# Minibinder design review for UPF0102 protein C8K30_101263

A loop arginine stands out at this site on the target, UPF0102 protein C8K30_101263 from Actinomycetota: the starting binder meets it with both a hydrophobic side chain and an acidic one. The site also takes in a neighbouring strand and the face of a helix. All structures and outcomes here are computed rather than measured, so the predicted effects on binding may be mistaken.

Target sequence: MAKKDGVGRYGERVALRHVEARGWQVLDTNWRGKDGELDIVALDGDVLVVVEVKTRSSLGFGHPAEAVTPRKLARIKRLTGQWLTVFRERLAAARLREETASGSPVPVLPDVRTRFGAIRIDVVAVTLQEQGPAVVEHLEAVA

Starting binder, 65 residues: SKEELLLDVRGMRALAKFAGAKKGLEIIDKAEKAVKAGDYKLAAKYFKEFKDFMDDLFYNGPSFD

In silico complex, binder last:
């Protein structure tokens, strides 16, 4: 995160605020897996949403929400599966620590991470302006 | 409980669908049948098989093409 340029860092902050303003529960940001990074992982109710953030200046050409290639989508899907494994392990370990402190039994499978009804990938395109607020375009369910 | 395990099945099925993993869907179908039959030891076996299969797919699966 500290190694991204200022444009990219600002764009990611704008996207995160956008996601939070929608009332989604942010679970992780800038998570590194085996083959890359997930920008934002969040819950929209019982839907797990992986958000790919694209940032550019308004002086650039092309559509800001230009399509994520099938190859990039496949990588995001693999990273999402890796994230879920790590997330489930972290939740199980945290639950065990609370259970040991309280003495109460806990179900075998953790609740929040295994009870989503769907998983999807969204794109949030942030176009930075020389003056005024960034333009945010949100494309739901690109995969 | 049976109801809680069926909610877990729902989430696992969503993951297998998201990944396009036909074998994953087959395993979770067997797990669902075991849960509905009240055979929770068999269900747990299939849940572990599902986890092992999906973890292998996500960490060691084919290249992007």

The binder's first helix runs along the target's R115 loop and the strand that follows it, placing binder F18 between that strand and the target helix. The binder's third helix and tail lie along the target helix, from T85 back to R71. Each candidate is made from the best design so far, called the parent, and is judged against it. Replacements always refer to the binder.

1. D8->L replaces a first-helix aspartate that hydrogen-bonds to target T114 and forms a salt bridge with target R115. Predicted binding with this replacement worsens sharply. The leucine finds no lasting contact, and binder L7 also loses its packing on R115. Leucine offers neither a charge nor a side-chain hydrogen bond, which probably loosens this end of the helix from the target loop. The parent stays.

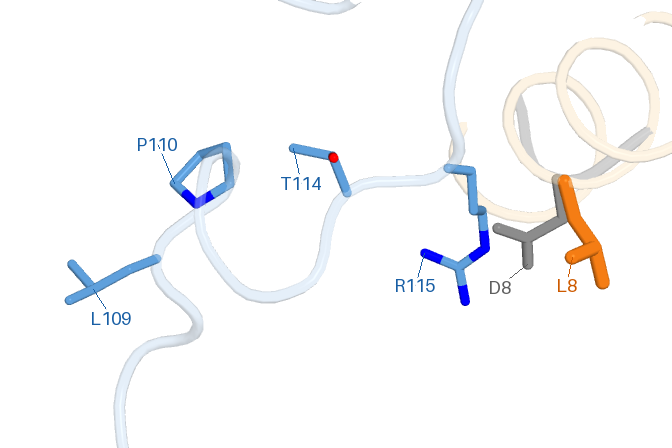
D8->L, with the old side chain in gray, the new one in orange, and target L109, P110, T114 and R115 in blue. These views use one predicted model apiece and draw its polar contacts as dashes; only those that persist from model to model count as bonds in the text.

2. A14->L enlarges a first-helix alanine that only grazes target F116, G117, A118 and I119. It probably makes no real difference to predicted binding. The leucine rests on target G117, but binder R10 loses its salt bridge to target D46, and binder L15 and F64 come away from target I119 and A74, respectively. The new packing may be offset by these losses, and the alanine is kept.

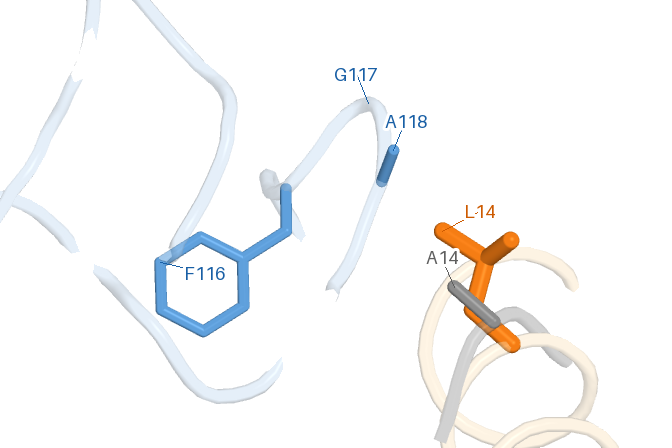
A14->L beside target F116, G117 and A118.

3. D8->R reverses the charge of the aspartate that engages target T114 and R115. From what the model says, this likely diminishes binding a great deal. The binder can no longer be placed reliably, so no new contacts can be described. Repulsion from R115 is plausible, although the leucine result suggests that losing the acid is costly enough by itself. D8 stays.

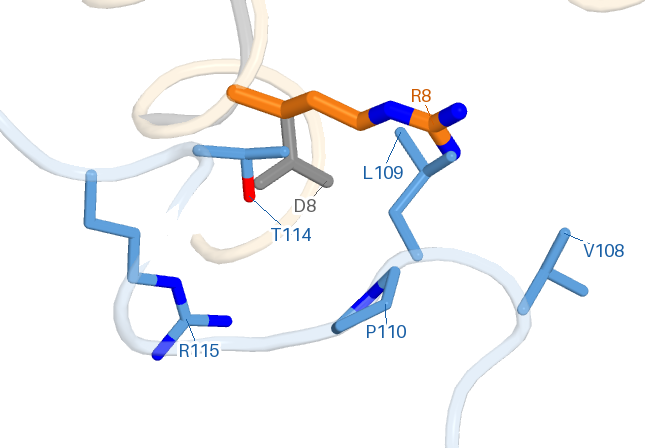
D8->R, overlaid on the parent's position, with target V108, L109, P110, T114 and R115.

4. L7->Q and S63->E come together. In the parent, first-helix L7 lies against target R115, while S63 in the tail brushes target R78. The pair is likely a wash for predicted binding. Q7 keeps only a faint contact with R115, E63 has no stable partner, and binder A14 settles onto target G117. Neither original side chain appears essential, though opposing effects could be cancelling. Neither replacement is kept.

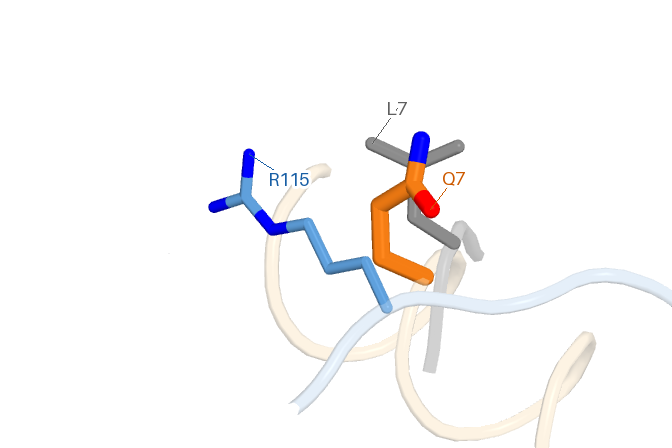
L7->Q beside target R115.

5. E4->W is paired with Y59->Q. E4, in the first helix, just reaches target R115; Y59, in the third, packs against target Q82 and hydrogen-bonds through its backbone to target K34. Computed binding with the pair worsens. W4 lies on R115, but Q59 only skims K34, and the hydrogen bonds from binder D55 to target T85 and from binder F58 to target Q82 disappear. Losing the ring may unsettle the third helix, although the tryptophan could share the blame. The parent is unchanged.

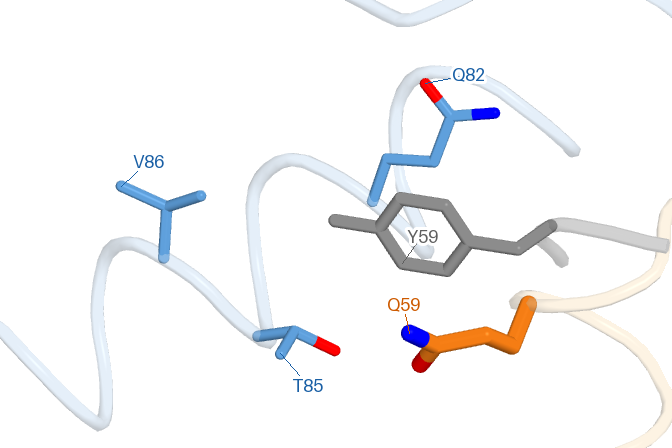
Y59->Q beside target Q82, T85 and V86.

6. F47->R puts a positive charge in place of a third-helix phenylalanine that has no lasting contact with the target. It probably leaves modelled binding about where it was. The arginine finds no regular partner either, which suggests that the position lies outside the working interface. It is not carried forward.

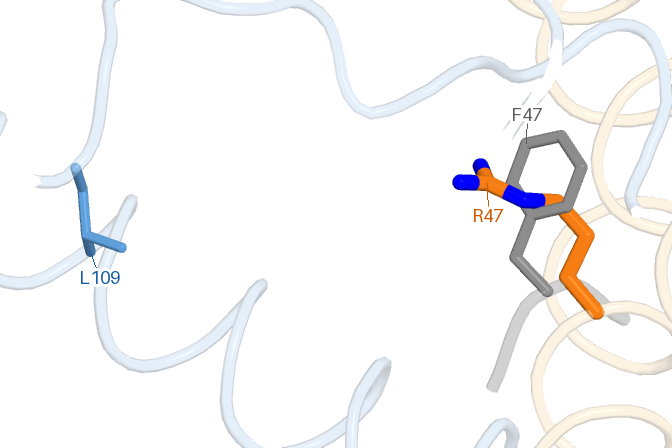
F47->R, shown with target L109.

7. D8->E lengthens the acid that meets target T114 and R115, while F18->I removes a first-helix ring that sits against target K77, T80, I119, R120 and I121. The F18 backbone also hydrogen-bonds to K77. According to the model, the pair likely weakens binding severely, and no dependable bound arrangement emerges. Glutamate may overshoot the aspartate's partners, and branched isoleucine may fill the ring's space poorly, but this candidate cannot separate those effects. Both are dropped.

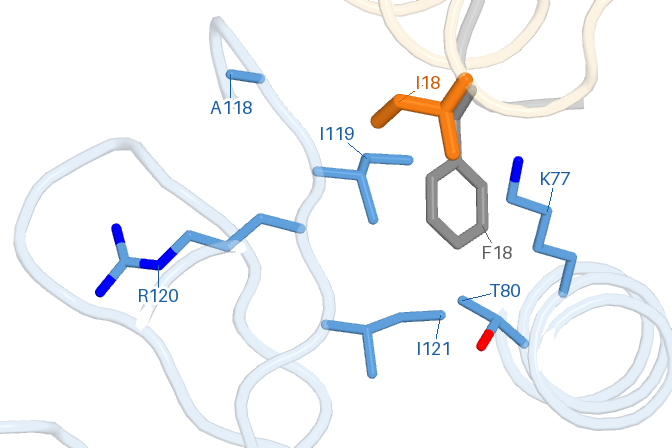
F18->I, overlaid on the parent's position, with target K77, T80, A118, I119, R120 and I121.

8. F18->L changes only the ring lodged between the target helix, at K77 and T80, and the target strand, at I119 to I121. It is likely a major setback for predicted binding. Again the binder has no trustworthy placement. Leucine is hydrophobic and well suited to helices, so the missing quality is probably the size and flat face of phenylalanine, which isoleucine also lacks. F18 is retained.

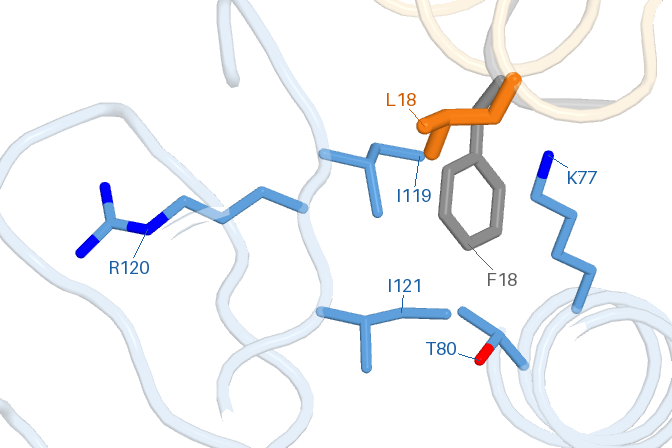
F18->L, overlaid on the parent's position, with target K77, T80, I119, R120 and I121.

9. F47->E puts a negative charge in place of the third-helix phenylalanine that makes no sustained target contact. Predicted binding with the glutamate holds. It too stays unengaged, and the similar results for opposite charges suggest that the target hardly senses this position. The parent keeps F47.

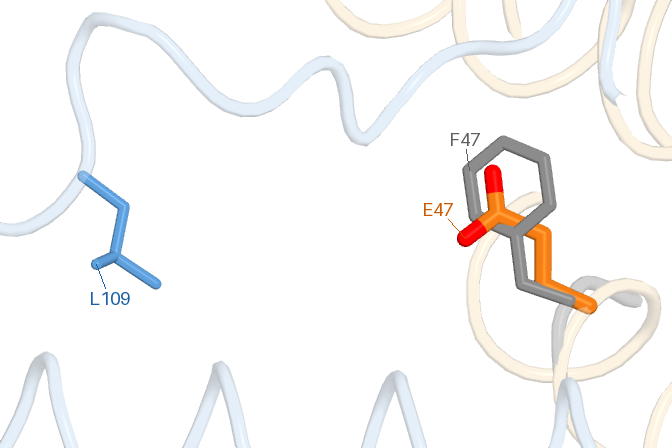
F47->E, shown with target L109.

10. F58->Y adds a hydroxyl to a third-helix residue whose ring covers target G81 and whose backbone hydrogen-bonds to target Q82. It probably impairs modelled binding by a wide margin. The tyrosine keeps both contacts and adds packing and a backbone hydrogen bond with target R78, so the contacts do not explain the result. One possibility is the cost of partly burying a hydroxyl. The replacement is discarded.

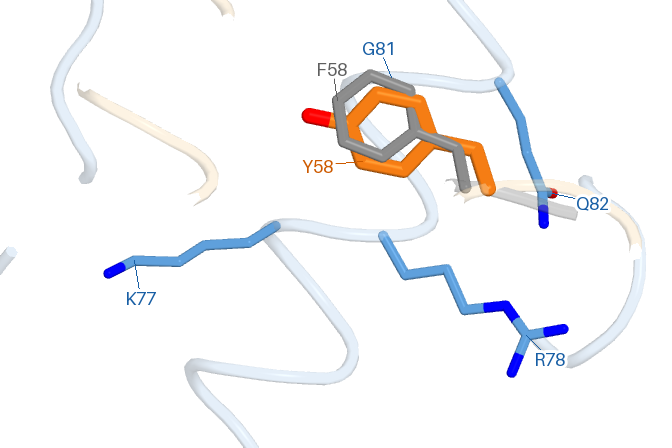
F58->Y beside target K77, R78, G81 and Q82.

11. Y59->F removes the hydroxyl from the next residue, which leans on target Q82 and bonds through its backbone to target K34. From what the model says, this likely enhances binding. F59 preserves those contacts and also packs against target T85. A plain ring may sit more comfortably by the threonine's methyl group, and a preference for nonpolar packing would also fit the earlier candidate carrying glutamine here. This candidate becomes the parent.

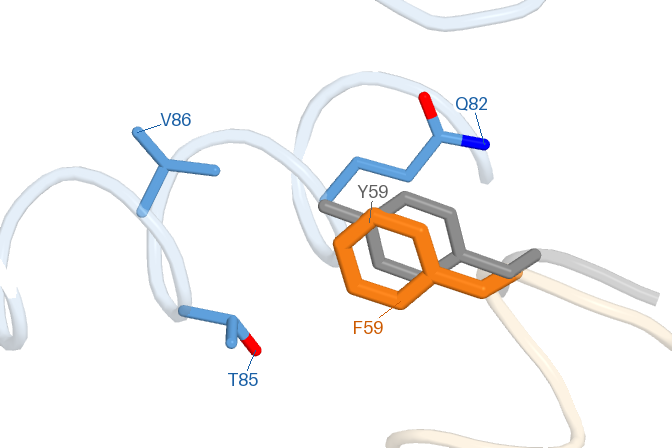
Y59->F beside target Q82, T85 and V86.

12. L15->Y comes with P62->Q. In the current parent, first-helix L15 nestles against target L84 and I119, and P62 in the tail lightly touches target R78. The combination is likely a large setback for computed binding. Y15 keeps the leucine's partners and reaches target G81, Q62 has no consistent contact, and the binder shifts on the target. The larger ring may push the surfaces out of register, or losing proline may loosen the tail. Neither replacement is adopted.

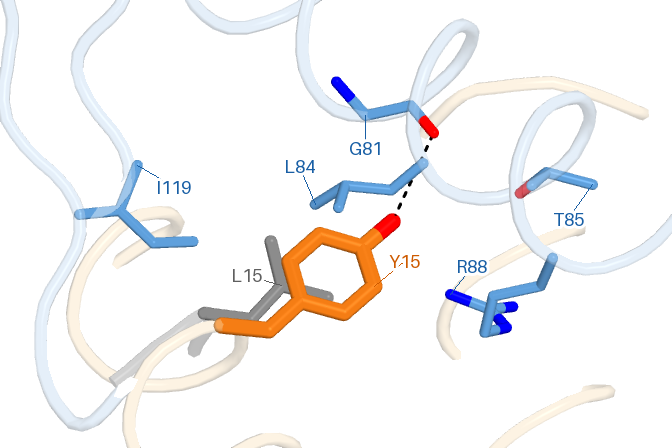
L15->Y beside target G81, L84, T85, R88 and I119.

13. L15->F and G61->M replace the leucine lying on target L84 and I119 and a tail glycine whose backbone hydrogen-bonds to target R78. Predicted binding with the pair worsens greatly. F15 contacts target G81, L84 and I119, M61 has no steady partner, and binder A14 comes off target F116. Both candidates with a ring at position 15 fare badly, which suggests crowding, but each carries a second replacement that could contribute. The parent stands.

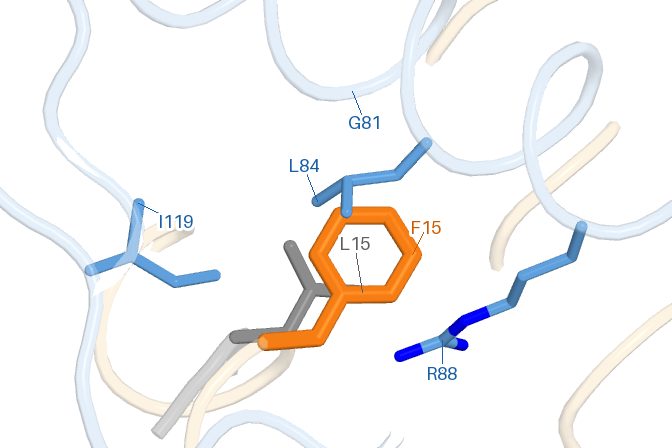
L15->F beside target G81, L84, R88 and I119.

14. G11->E and G61->D turn two glycines into acids. G11, in the first helix, only grazes target F116, while G61 makes the backbone hydrogen bond to target R78. Together they probably improve predicted binding. E11 forms a salt bridge with target R88 and lies along target R115 and F116, and binder A14 gains packing on target G117. D61 keeps just a slight contact with R78. The contacts point to E11, which may also steady the helix better than glycine, but neither replacement is tested alone. Both enter the parent.

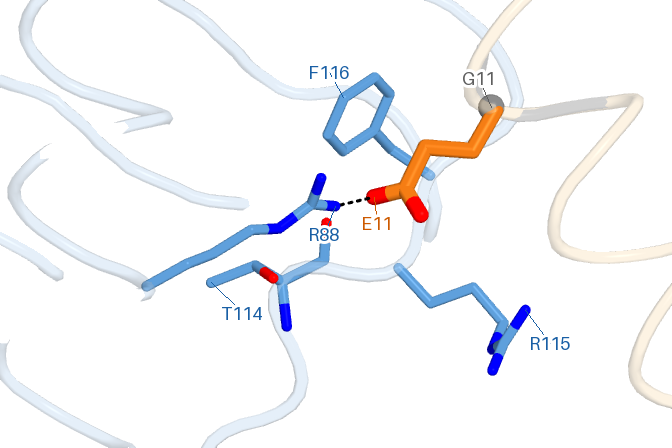
G11->E beside target R88, T114, R115 and F116.

15. M12->D replaces a first-helix methionine that has no regular partner on the target. By the model's account, it likely strengthens binding. D12 forms a salt bridge with target R88, next to the one from binder E11. Arginine's broad charged group can engage more than one carboxylate, so the gain probably comes from giving an idle position a complementary charge. This candidate is the new parent.

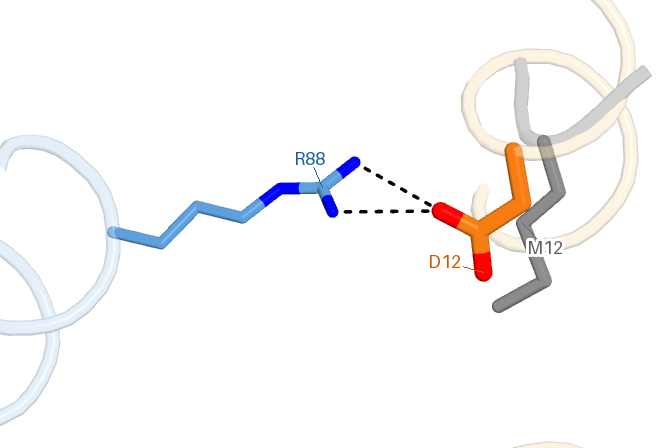
M12->D beside target R88.

16. E11->Y replaces a glutamate that now forms salt bridges with target R88 and R115, packs along target R115 and F116, and hydrogen-bonds to the F116 backbone. It is likely a severe setback for modelled binding. Y11 rests on R88 and F116 without those polar links. Binder E4 loses its salt bridge to R115, and binder R10 and A14 lose their packing on target G117 and F116, respectively. Binder D61 gains a backbone hydrogen bond to target R78, apparently too little to make up for a looser hold on the target loop. E11 stays.

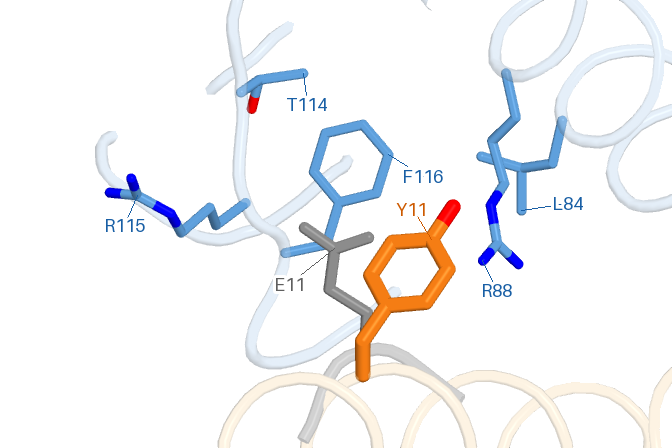
E11->Y beside target L84, R88, T114, R115 and F116.

17. E11->F puts a wholly nonpolar ring in place of the same glutamate, with its links to target R88, R115 and F116. Computed binding with this replacement worsens, though less than with tyrosine. F11 packs against target L84, R88, F116 and A118, and the contacts of binder E4, R10, A14 and D61 change as in the previous candidate. Broader hydrophobic packing may soften the loss, but neither ring seems able to stand in for the charge. The parent is unchanged.

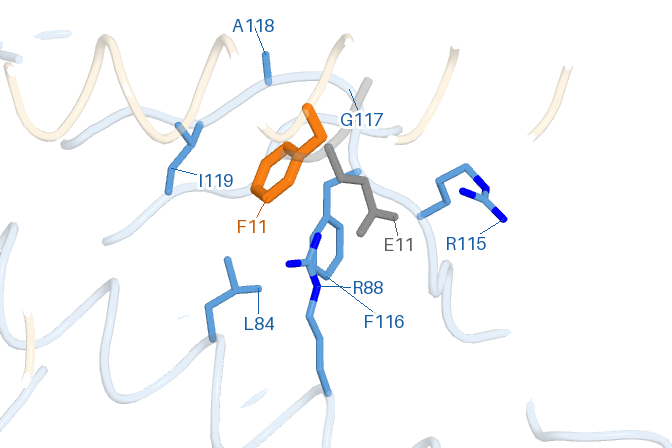
E11->F beside target L84, R88, R115, F116, G117, A118 and I119.

18. D55->F replaces a third-helix aspartate that hydrogen-bonds to target T85. It probably makes little or no difference to predicted binding. The ring packs against the same threonine, which has both a hydroxyl and a methyl group, so one modest contact may simply be traded for another. D55 is kept.

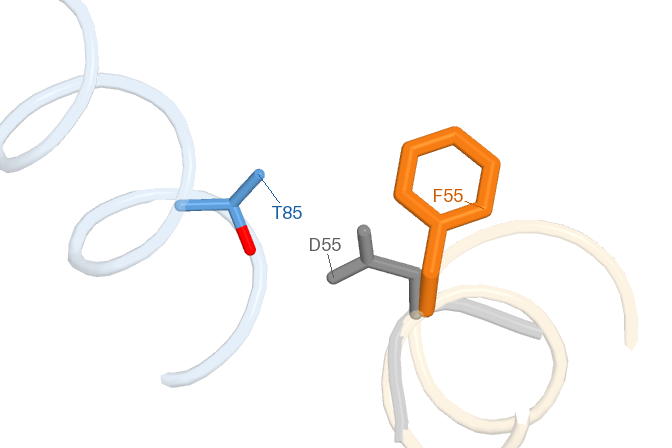
D55->F beside target T85.

The best design overall is candidate 15, which carries G11->E, M12->D, Y59->F and G61->D. Its predicted binding is far better than that of the starting binder, and its interface is modelled with confidence.

Final binder: SKEELLLDVREDRALAKFAGAKKGLEIIDKAEKAVKAGDYKLAAKYFKEFKDFMDDLFFNDPSFD

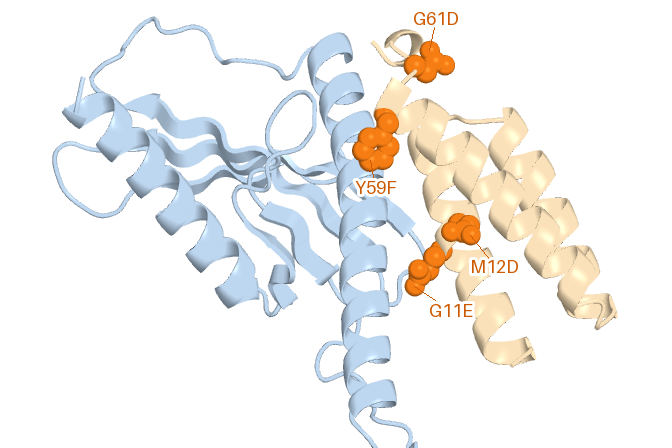
The whole final complex, with the target in pale blue, the binder in pale orange, and the side chains from G11->E, M12->D, Y59->F and G61->D as orange spheres.

The predictions favor a binder whose first helix presents acids to target R115 and R88. Binder E4 and D8 pair with R115, D12 pairs with R88, and E11 spans both while bonding to the backbone of target F116. The support is clearest for aspartate at 8 and 12 and glutamate at 11. Binder R10 supplies the opposite charge for target D46, and binder D65 pairs with target R78, though neither position is varied here.

Beside these charges, the predictions favor closely fitted hydrophobic side chains: phenylalanine at 18 between the target's helix and strand, phenylalanine at 58 over target G81, and phenylalanine at 59 against target Q82 and T85. Leucine is the safer choice at 15, against target L84 and I119, although that evidence comes only from paired replacements. Binder positions 14, 47 and 55 tolerate the replacements tried, as do 7 and 63 when changed together.

The changes to avoid, on these predictions, are removing or reversing the charge at 8, trading the acid at 11 for a ring, shrinking F18 to an aliphatic side chain, adding a hydroxyl to the ring at 58 or 59, and probably placing an aromatic residue at 15.